Biochemist: The target is flavodoxin from Desulfovibrionaceae: MLSSFSSSWAAGSKGNNMLILYFSHSGNTRKIAEQIRERMGGDMIELKTVTPYPKDYDAVVDQAQQEQQNNARPQIATEIPNLEKYDIIFLGFPSWWGTIPMPFFTLLEKYDIGDKTLIPFCTHEGSRFGRSEQDLKRLCPRARMLEGFEVRGSRAGGAQRNVDAWLHKIGLLTE

The starting minibinder is: SNREMFEEIQRMVKIAESVGEGEEEPPEQLREKVREYEEIKKLGVDDEEALQKLRRKFYQFLVH

This is the structural model for those sequences.
Amino acid sequence: MLSSFSSSWAAGSKGNNMLILYFSHSGNTRKIAEQIRERMGGDMIELKTVTPYPKDYDAVVDQAQQEQQNNARPQIATEIPNLEKYDIIFLGFPSWWGTIPMPFFTLLEKYDIGDKTLIPFCTHEGSRFGRSEQDLKRLCPRARMLEGFEVRGSRAGGAQRNVDAWLHKIGLLTE
Amino acid sequence: SNREMFEEIQRMVKIAESVGEGEEEPPEQLREKVREYEEIKKLGVDDEEALQKLRRKFYQFLVH
């Protein structure tokens, strides 16, 4: 049988200790997650809830507000296999009512990320990170938080140059 | 009602202001929306279309 040489250098060795963990409702946050992966590699896991958020925008706004006001823990469908292998977690979210969506509270209370490096990225339309960094520090008190990346969702599709500059600034991208 | 929608916008203004607190450069989009809110307040709450457009702008600022 002809041996197939798969180059372990092609995809898997770069970013092998990196997880890109994100939630995206409109797709804008996913675009940033893809741009990070394009440079860093790593595993990509989308946080999904057992019950999807509604497609209707006004319904999403209302549900997100209710969840935050009630300090809810929406059930998540996502699993993180082999969490222990990751040293660096990029955590991506849209800004909802000034902070991270409540499914991340469910996730981060289920999975203790310990002293891993946590790097937030967020899409918004002017709120920037809001209270999200404060909430992440509360949820992950031992994590080493690096400077995050924020961008307007309307600009997410064209953000690769800004993502590259940010990754360089925080010392992860050398080229 | 228009009054209820205006009160909802008023609550969103407070939340949005707290989100922008501590920014090195205040968000211009927030200041623009606050100015529009103040103009509607001065004119009364009888323009439902203006109120709905403003509510949508705050939704987008707070949920995106």

Structural biologist: Every structure and every statement about binding here comes from computation, not measurement.

Biochemist: What does H64L do at the binder's C-terminus?

Structural biologist: The starting design has no reliable placement on the target, so H64 has no contacts to trust. The mutant ranks worse, and we keep histidine. Its placement is uncertain too, leaving no structural explanation.

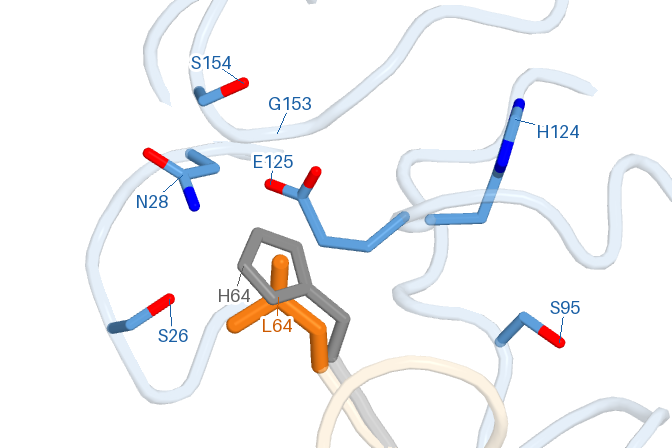
H64L near target S95, H124 and E125, with the old side chain gray, the new one orange and target residues blue. Dashes in these pictures mark polar contacts in a single prediction; the discussion ignores those that don't recur across predictions.

Biochemist: What about G20F, in the binder's first helix?

Structural biologist: The glycine's contacts are likewise unknown. This mutant ranks better and becomes the working design. It now docks convincingly, with F20 against target S127 and R128. The ring probably supplies packing surface that glycine lacks, and replacing glycine may also steady the helix.

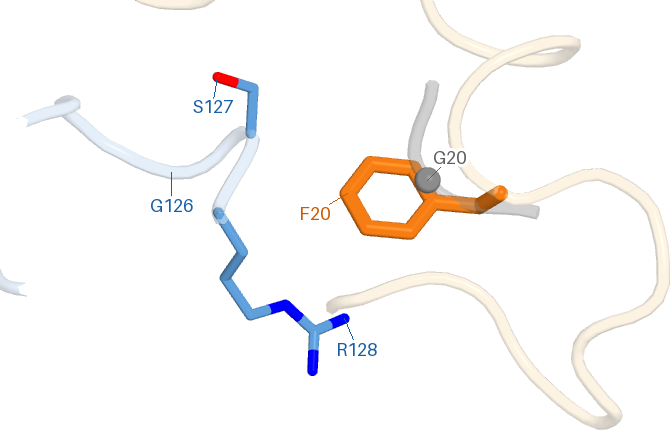
G20F beside target G126, S127 and R128.

Biochemist: With F20 in place, how does L62I fare in the third helix?

Structural biologist: Binder L62 rests against target W97, and their backbones share a hydrogen bond. Isoleucine gives a far poorer predicted binder, with no dependable docking. Branching next to the backbone may disturb the geometry of that bond.

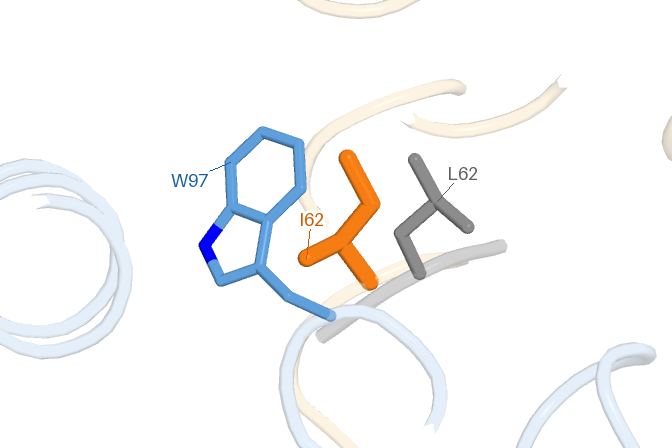
L62I beside target W97.

Biochemist: And F61D, next door?

Structural biologist: Binder F61 lies over G126 and S127 in a target loop. The substitution is expected to hurt badly. The binder loses its defined position, plausibly because a small, charged side chain cannot replace a broad ring against the loop.

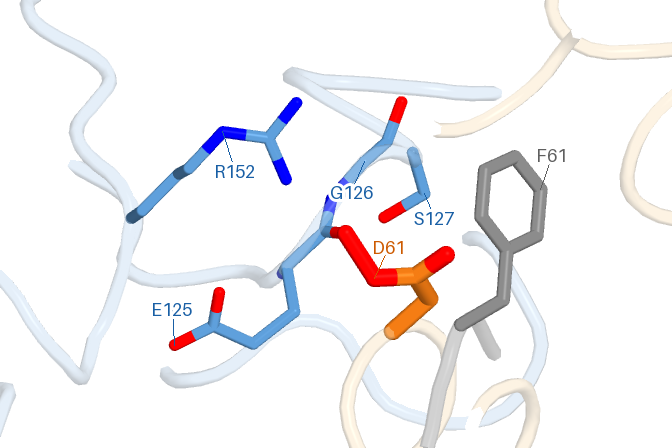
F61D near target E125, G126, S127 and R152.

Biochemist: Back in the first helix, what does V19M do?

Structural biologist: Binder V19 touches target G130. The ranking hardly moves, so valine stays. Methionine also reaches target G98 and S127, and binder H64 picks up target T123 and G153. However, binder Q29 and H64 lose hydrogen bonds to target E125, so gains and losses may cancel.

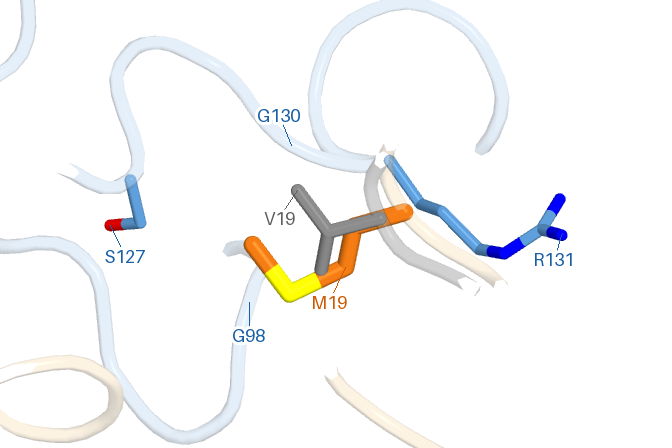
V19M among target G98, S127, G130 and R131.

Biochemist: What happens with F61G?

Structural biologist: This removes the ring covering target G126 and S127. The mutant ranks far worse and cannot be placed reliably. Since glycine brings no charge, the lost ring is the likeliest cause shared with F61D.

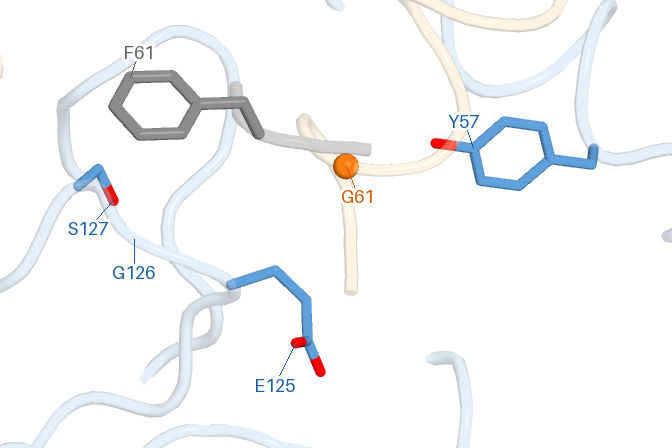
F61G near target Y57, G126 and S127.

Biochemist: How about I15R, in the first helix?

Structural biologist: Binder I15 leans on target W97. Arginine makes this a much poorer predicted binder, and no clear binding arrangement remains. A long, charged side chain probably fits badly where a compact hydrophobic one meets the indole.

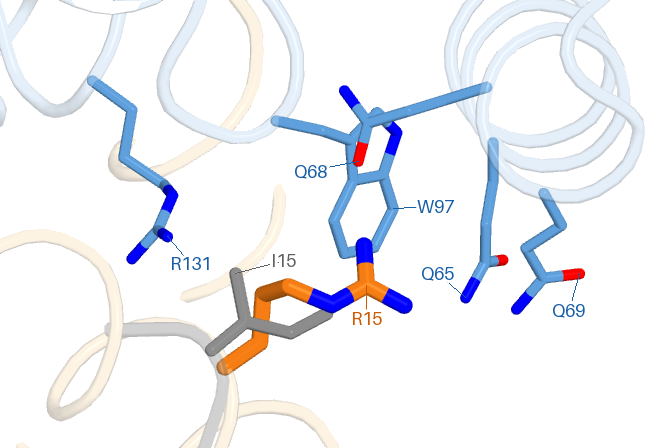
I15R near target Q65, W97 and R131.

Biochemist: Returning to the C-terminus, what does H64D do?

Structural biologist: In the working design, H64 touches target H124 and E125, hydrogen bonds to E125, and pairs its backbone with that of target S95. Aspartate ranks better and is carried forward. It keeps the S95 bond, adds hydrogen bonds to target N28 and T123 and a backbone bond to W96, and nestles against P94, T123 and H124. Binder V63 also gains contact with target Y57. This network apparently outweighs the nearby negative charge of target E125 and the loss of binder Q29's bond to it.

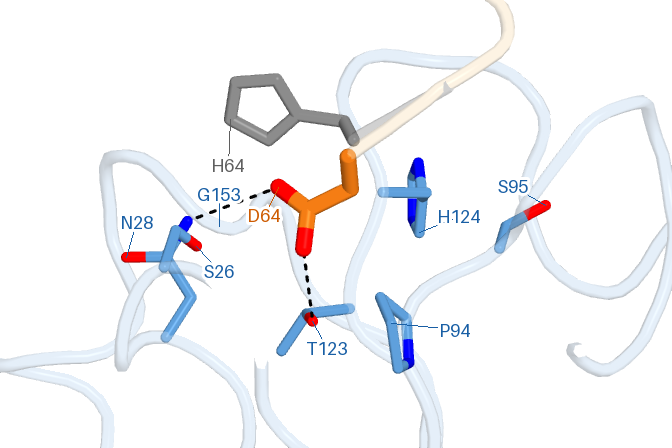
H64D among target N28, P94, S95, T123 and H124.

Biochemist: What about Y59N, in the third helix?

Structural biologist: Binder Y59 sits against Y57 and V61 on a target helix, with a backbone hydrogen bond to Y57. The mutant ranks far worse. Asparagine keeps the same partners, so the contacts alone don't explain it, though a small amide presumably buries less hydrophobic surface.

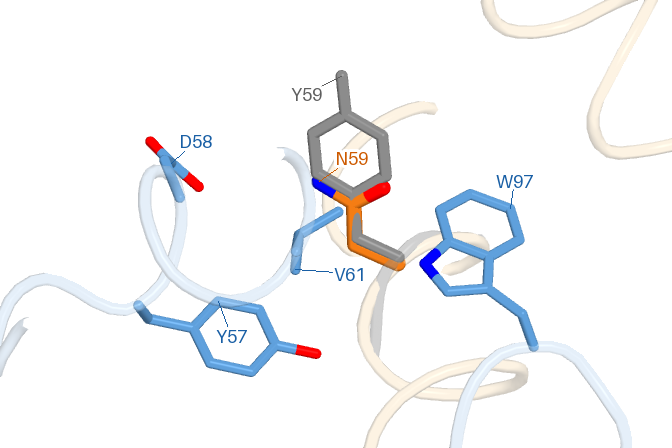
Y59N near target Y57, D58 and V61.

Biochemist: And L62V?

Structural biologist: The leucine has its packing and backbone bond with target W97. Valine is expected to hurt. Both interactions survive, but binder F61 loses a backbone hydrogen bond to target S127. Like isoleucine, valine branches at the beta carbon, which this helix end seems to tolerate poorly.

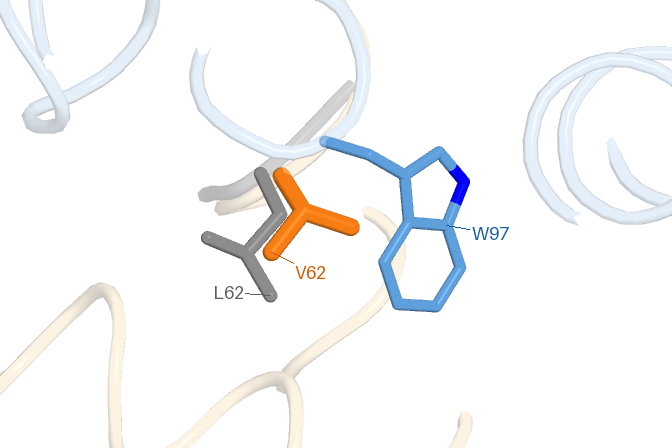
L62V beside target W97.

Biochemist: How does V19L compare with the working design?

Structural biologist: Binder V19 now only grazes target G98, S127 and G130. Leucine gives a far better predicted binder, and we keep it. It settles against target G98. That modest contact change hardly explains so large a gain, but leucine favors helices more than valine and may fill the space with less flexibility than methionine.

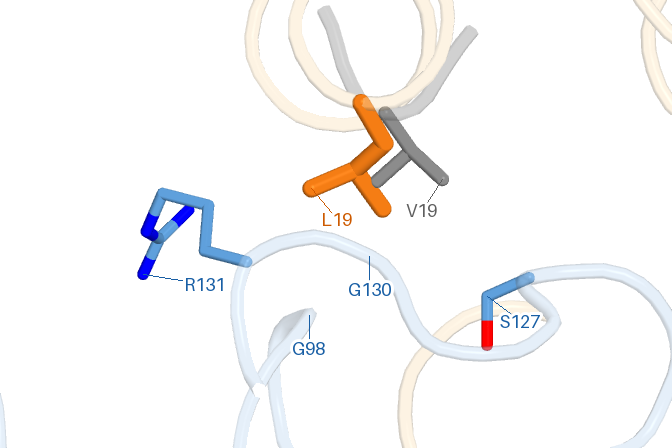
V19L among target G98, S127 and G130.

Biochemist: What does V63Q do in the binder's tail?

Structural biologist: V63 sits among target Y57, V61, W96 and W97, its backbone bonded to Y57. This mutant ranks far worse. Glutamine still touches V61 and W96 and hydrogen bonds to W97, while binder L62 gains a backbone bond to target G98. But binder positions 60 and 63 both stop packing against Y57, suggesting that a polar amide suits this hydrophobic pocket poorly.

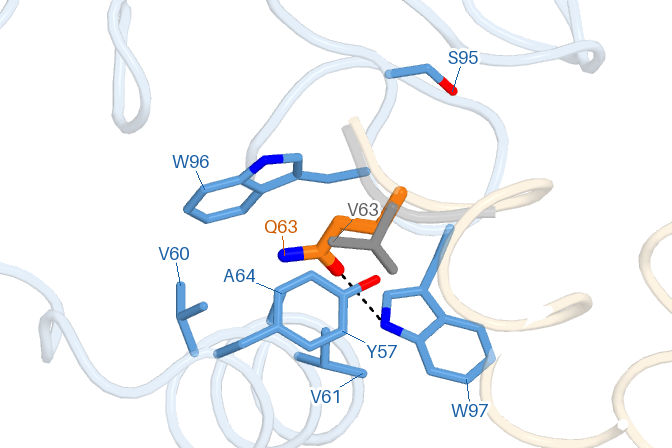
V63Q among target Y57, V61, W96 and W97.

Biochemist: And V63I at the same site?

Structural biologist: Starting from the same valine contacts, isoleucine ranks worse. It retains every partner, so the cause isn't evident. The pocket may simply be too snug for an extra carbon.

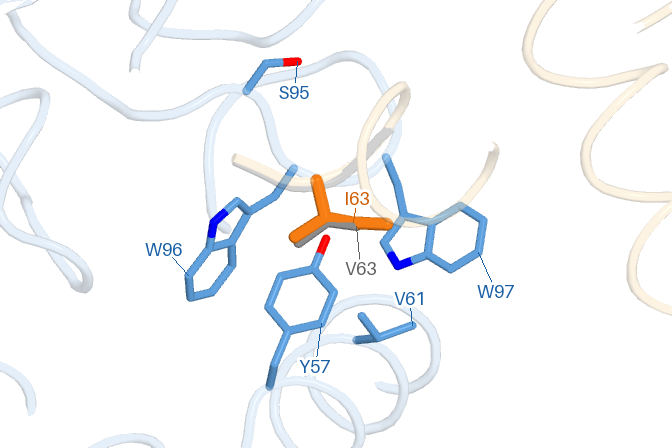
V63I among target Y57, V61, W96 and W97.

Biochemist: What about R56M, in the third helix?

Structural biologist: Binder R56 forms a salt bridge with target D58. Predicted binding is essentially unchanged, and arginine stays. Methionine lies against target Y57 instead, perhaps trading the charge pair for packing of similar value.

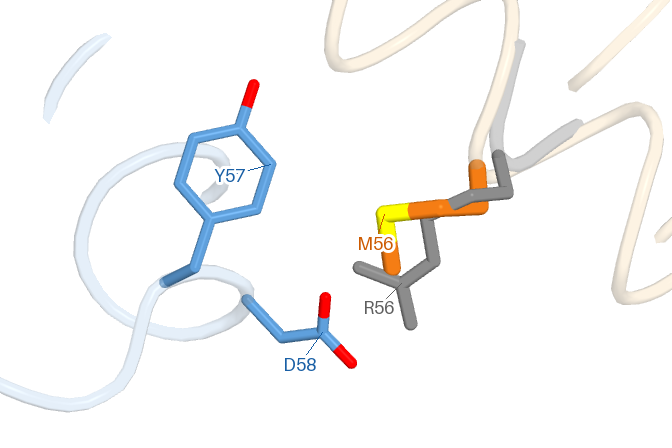
R56M beside target Y57 and D58.

Biochemist: Does E36K, in the second helix, change anything?

Structural biologist: Binder E36 has no lasting contact with the target. The mutant ranks about level and is not kept. Lysine finds no partner either, so the charge reversal is probably too remote to matter.

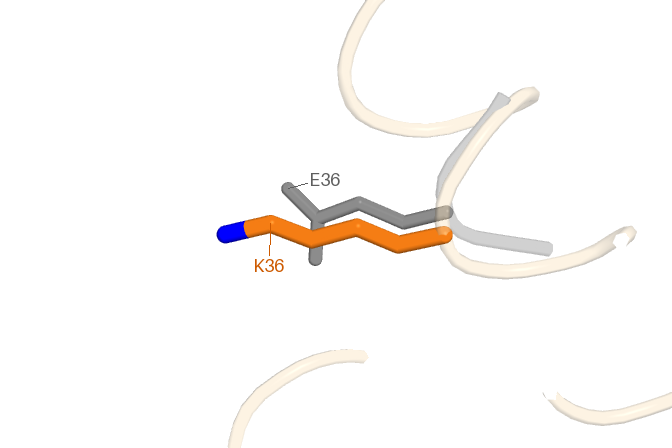
E36K, with no target residue close enough to draw.

Biochemist: And Q29Y, in that same helix?

Structural biologist: Binder Q29 just brushes target E125, G126 and R152. The substitution is expected to be neutral, so glutamine remains. Tyrosine meets G126 and hydrogen bonds to its backbone. Meanwhile target S127 gains contact with binder L19 but loses F20's packing and F61's backbone bond, which may even things out.

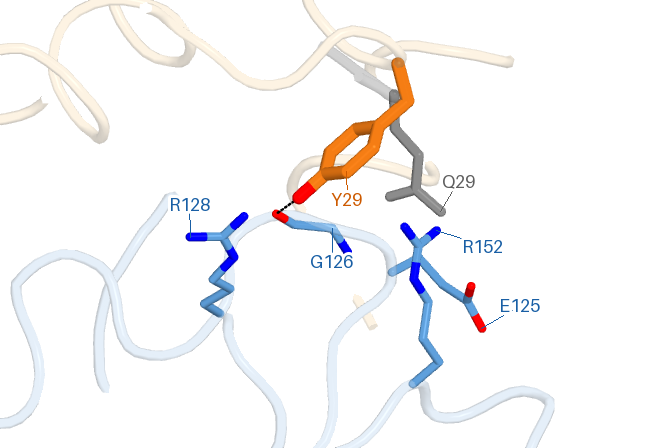
Q29Y near target E125, G126 and R152.

Biochemist: How does F20I fare?

Structural biologist: The binder's F20 ring lies along target S127 and R128. Isoleucine ranks far worse. It only skims target G126, and binder F61 loses its bond to S127. Binder E23, Q29 and F61 gain contacts with target R128, R152 and E125, respectively, but these apparently cannot replace the ring's reach.

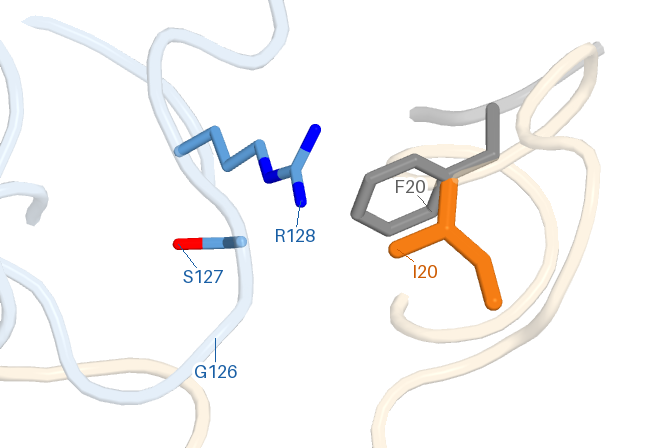
F20I beside target G126, S127 and R128.

Biochemist: What about Y59W?

Structural biologist: Binder Y59 contacts target Y57 and V61. Tryptophan makes a comparable predicted binder, so tyrosine stays. The new ring rests on target D58 and V61, and the backbone bond to Y57 persists. Taken with Y59N, this suggests that aromatic bulk matters more than the particular ring.

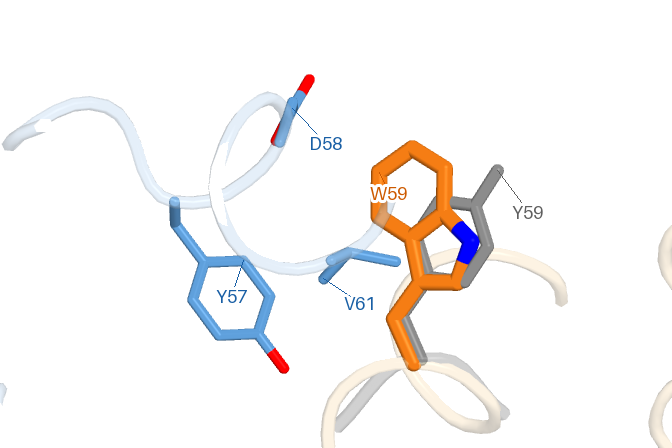
Y59W near target Y57, D58 and V61.

Biochemist: And D64N?

Structural biologist: Binder D64 hydrogen bonds to target N28, T123, S95 and W96, close to the like charge of E125. Asparagine ranks worse. It keeps only the S95 backbone bond and shifts against E125, while binder V63 loses its packing with target Y57. The carboxylate's ability to accept hydrogen bonds seems worth more than relief from repulsion.

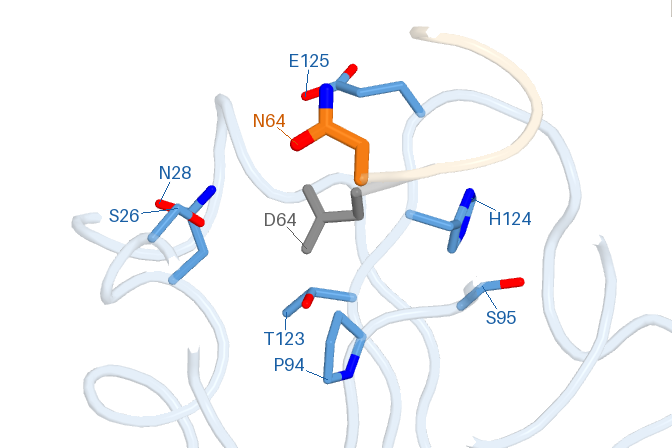
D64N among target N28, S95, T123 and E125.

Biochemist: Which design comes out best overall?

Structural biologist: The one carrying G20F, H64D and V19L, which ranks far better than the start and has a confidently predicted interface. Its sequence is: SNREMFEEIQRMVKIAESLFEGEEEPPEQLREKVREYEEIKKLGVDDEEALQKLRRKFYQFLVD

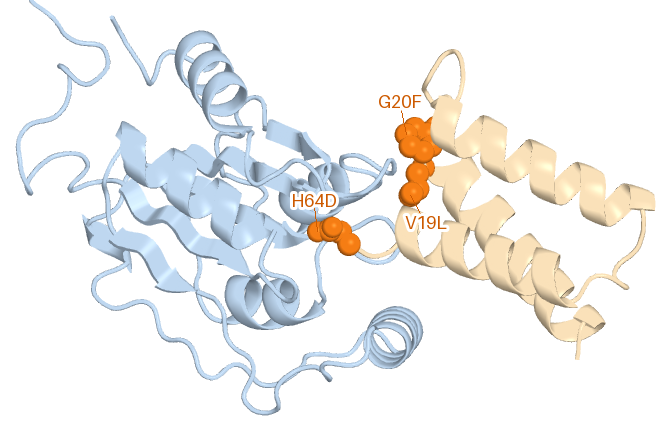
The final complex, with the target pale blue, the binder pale orange and the substituted side chains L19, F20 and D64 as orange spheres.

Biochemist: So what does this target want from a binder?

Structural biologist: The predictions favor hydrophobic side chains around target W97, supplied by binder M12, I15, L62 and V63, with leucine at binder position 19 against target G98. They favor phenylalanines at binder positions 20 and 61 along the target's G126 to R128 loop, and a large aromatic at 59 against the helix bearing target Y57 and V61. The binder's end is held by backbone hydrogen bonds, with aspartate preferred at 64 to reach target N28 and T123.

Binder positions 29, 36 and 56 tolerate the substitutions tried. The changes to avoid, according to the predictions, are removing those aromatic rings, putting polar side chains at 15 or 63, introducing beta branching at 62, and enlarging the valine at 63.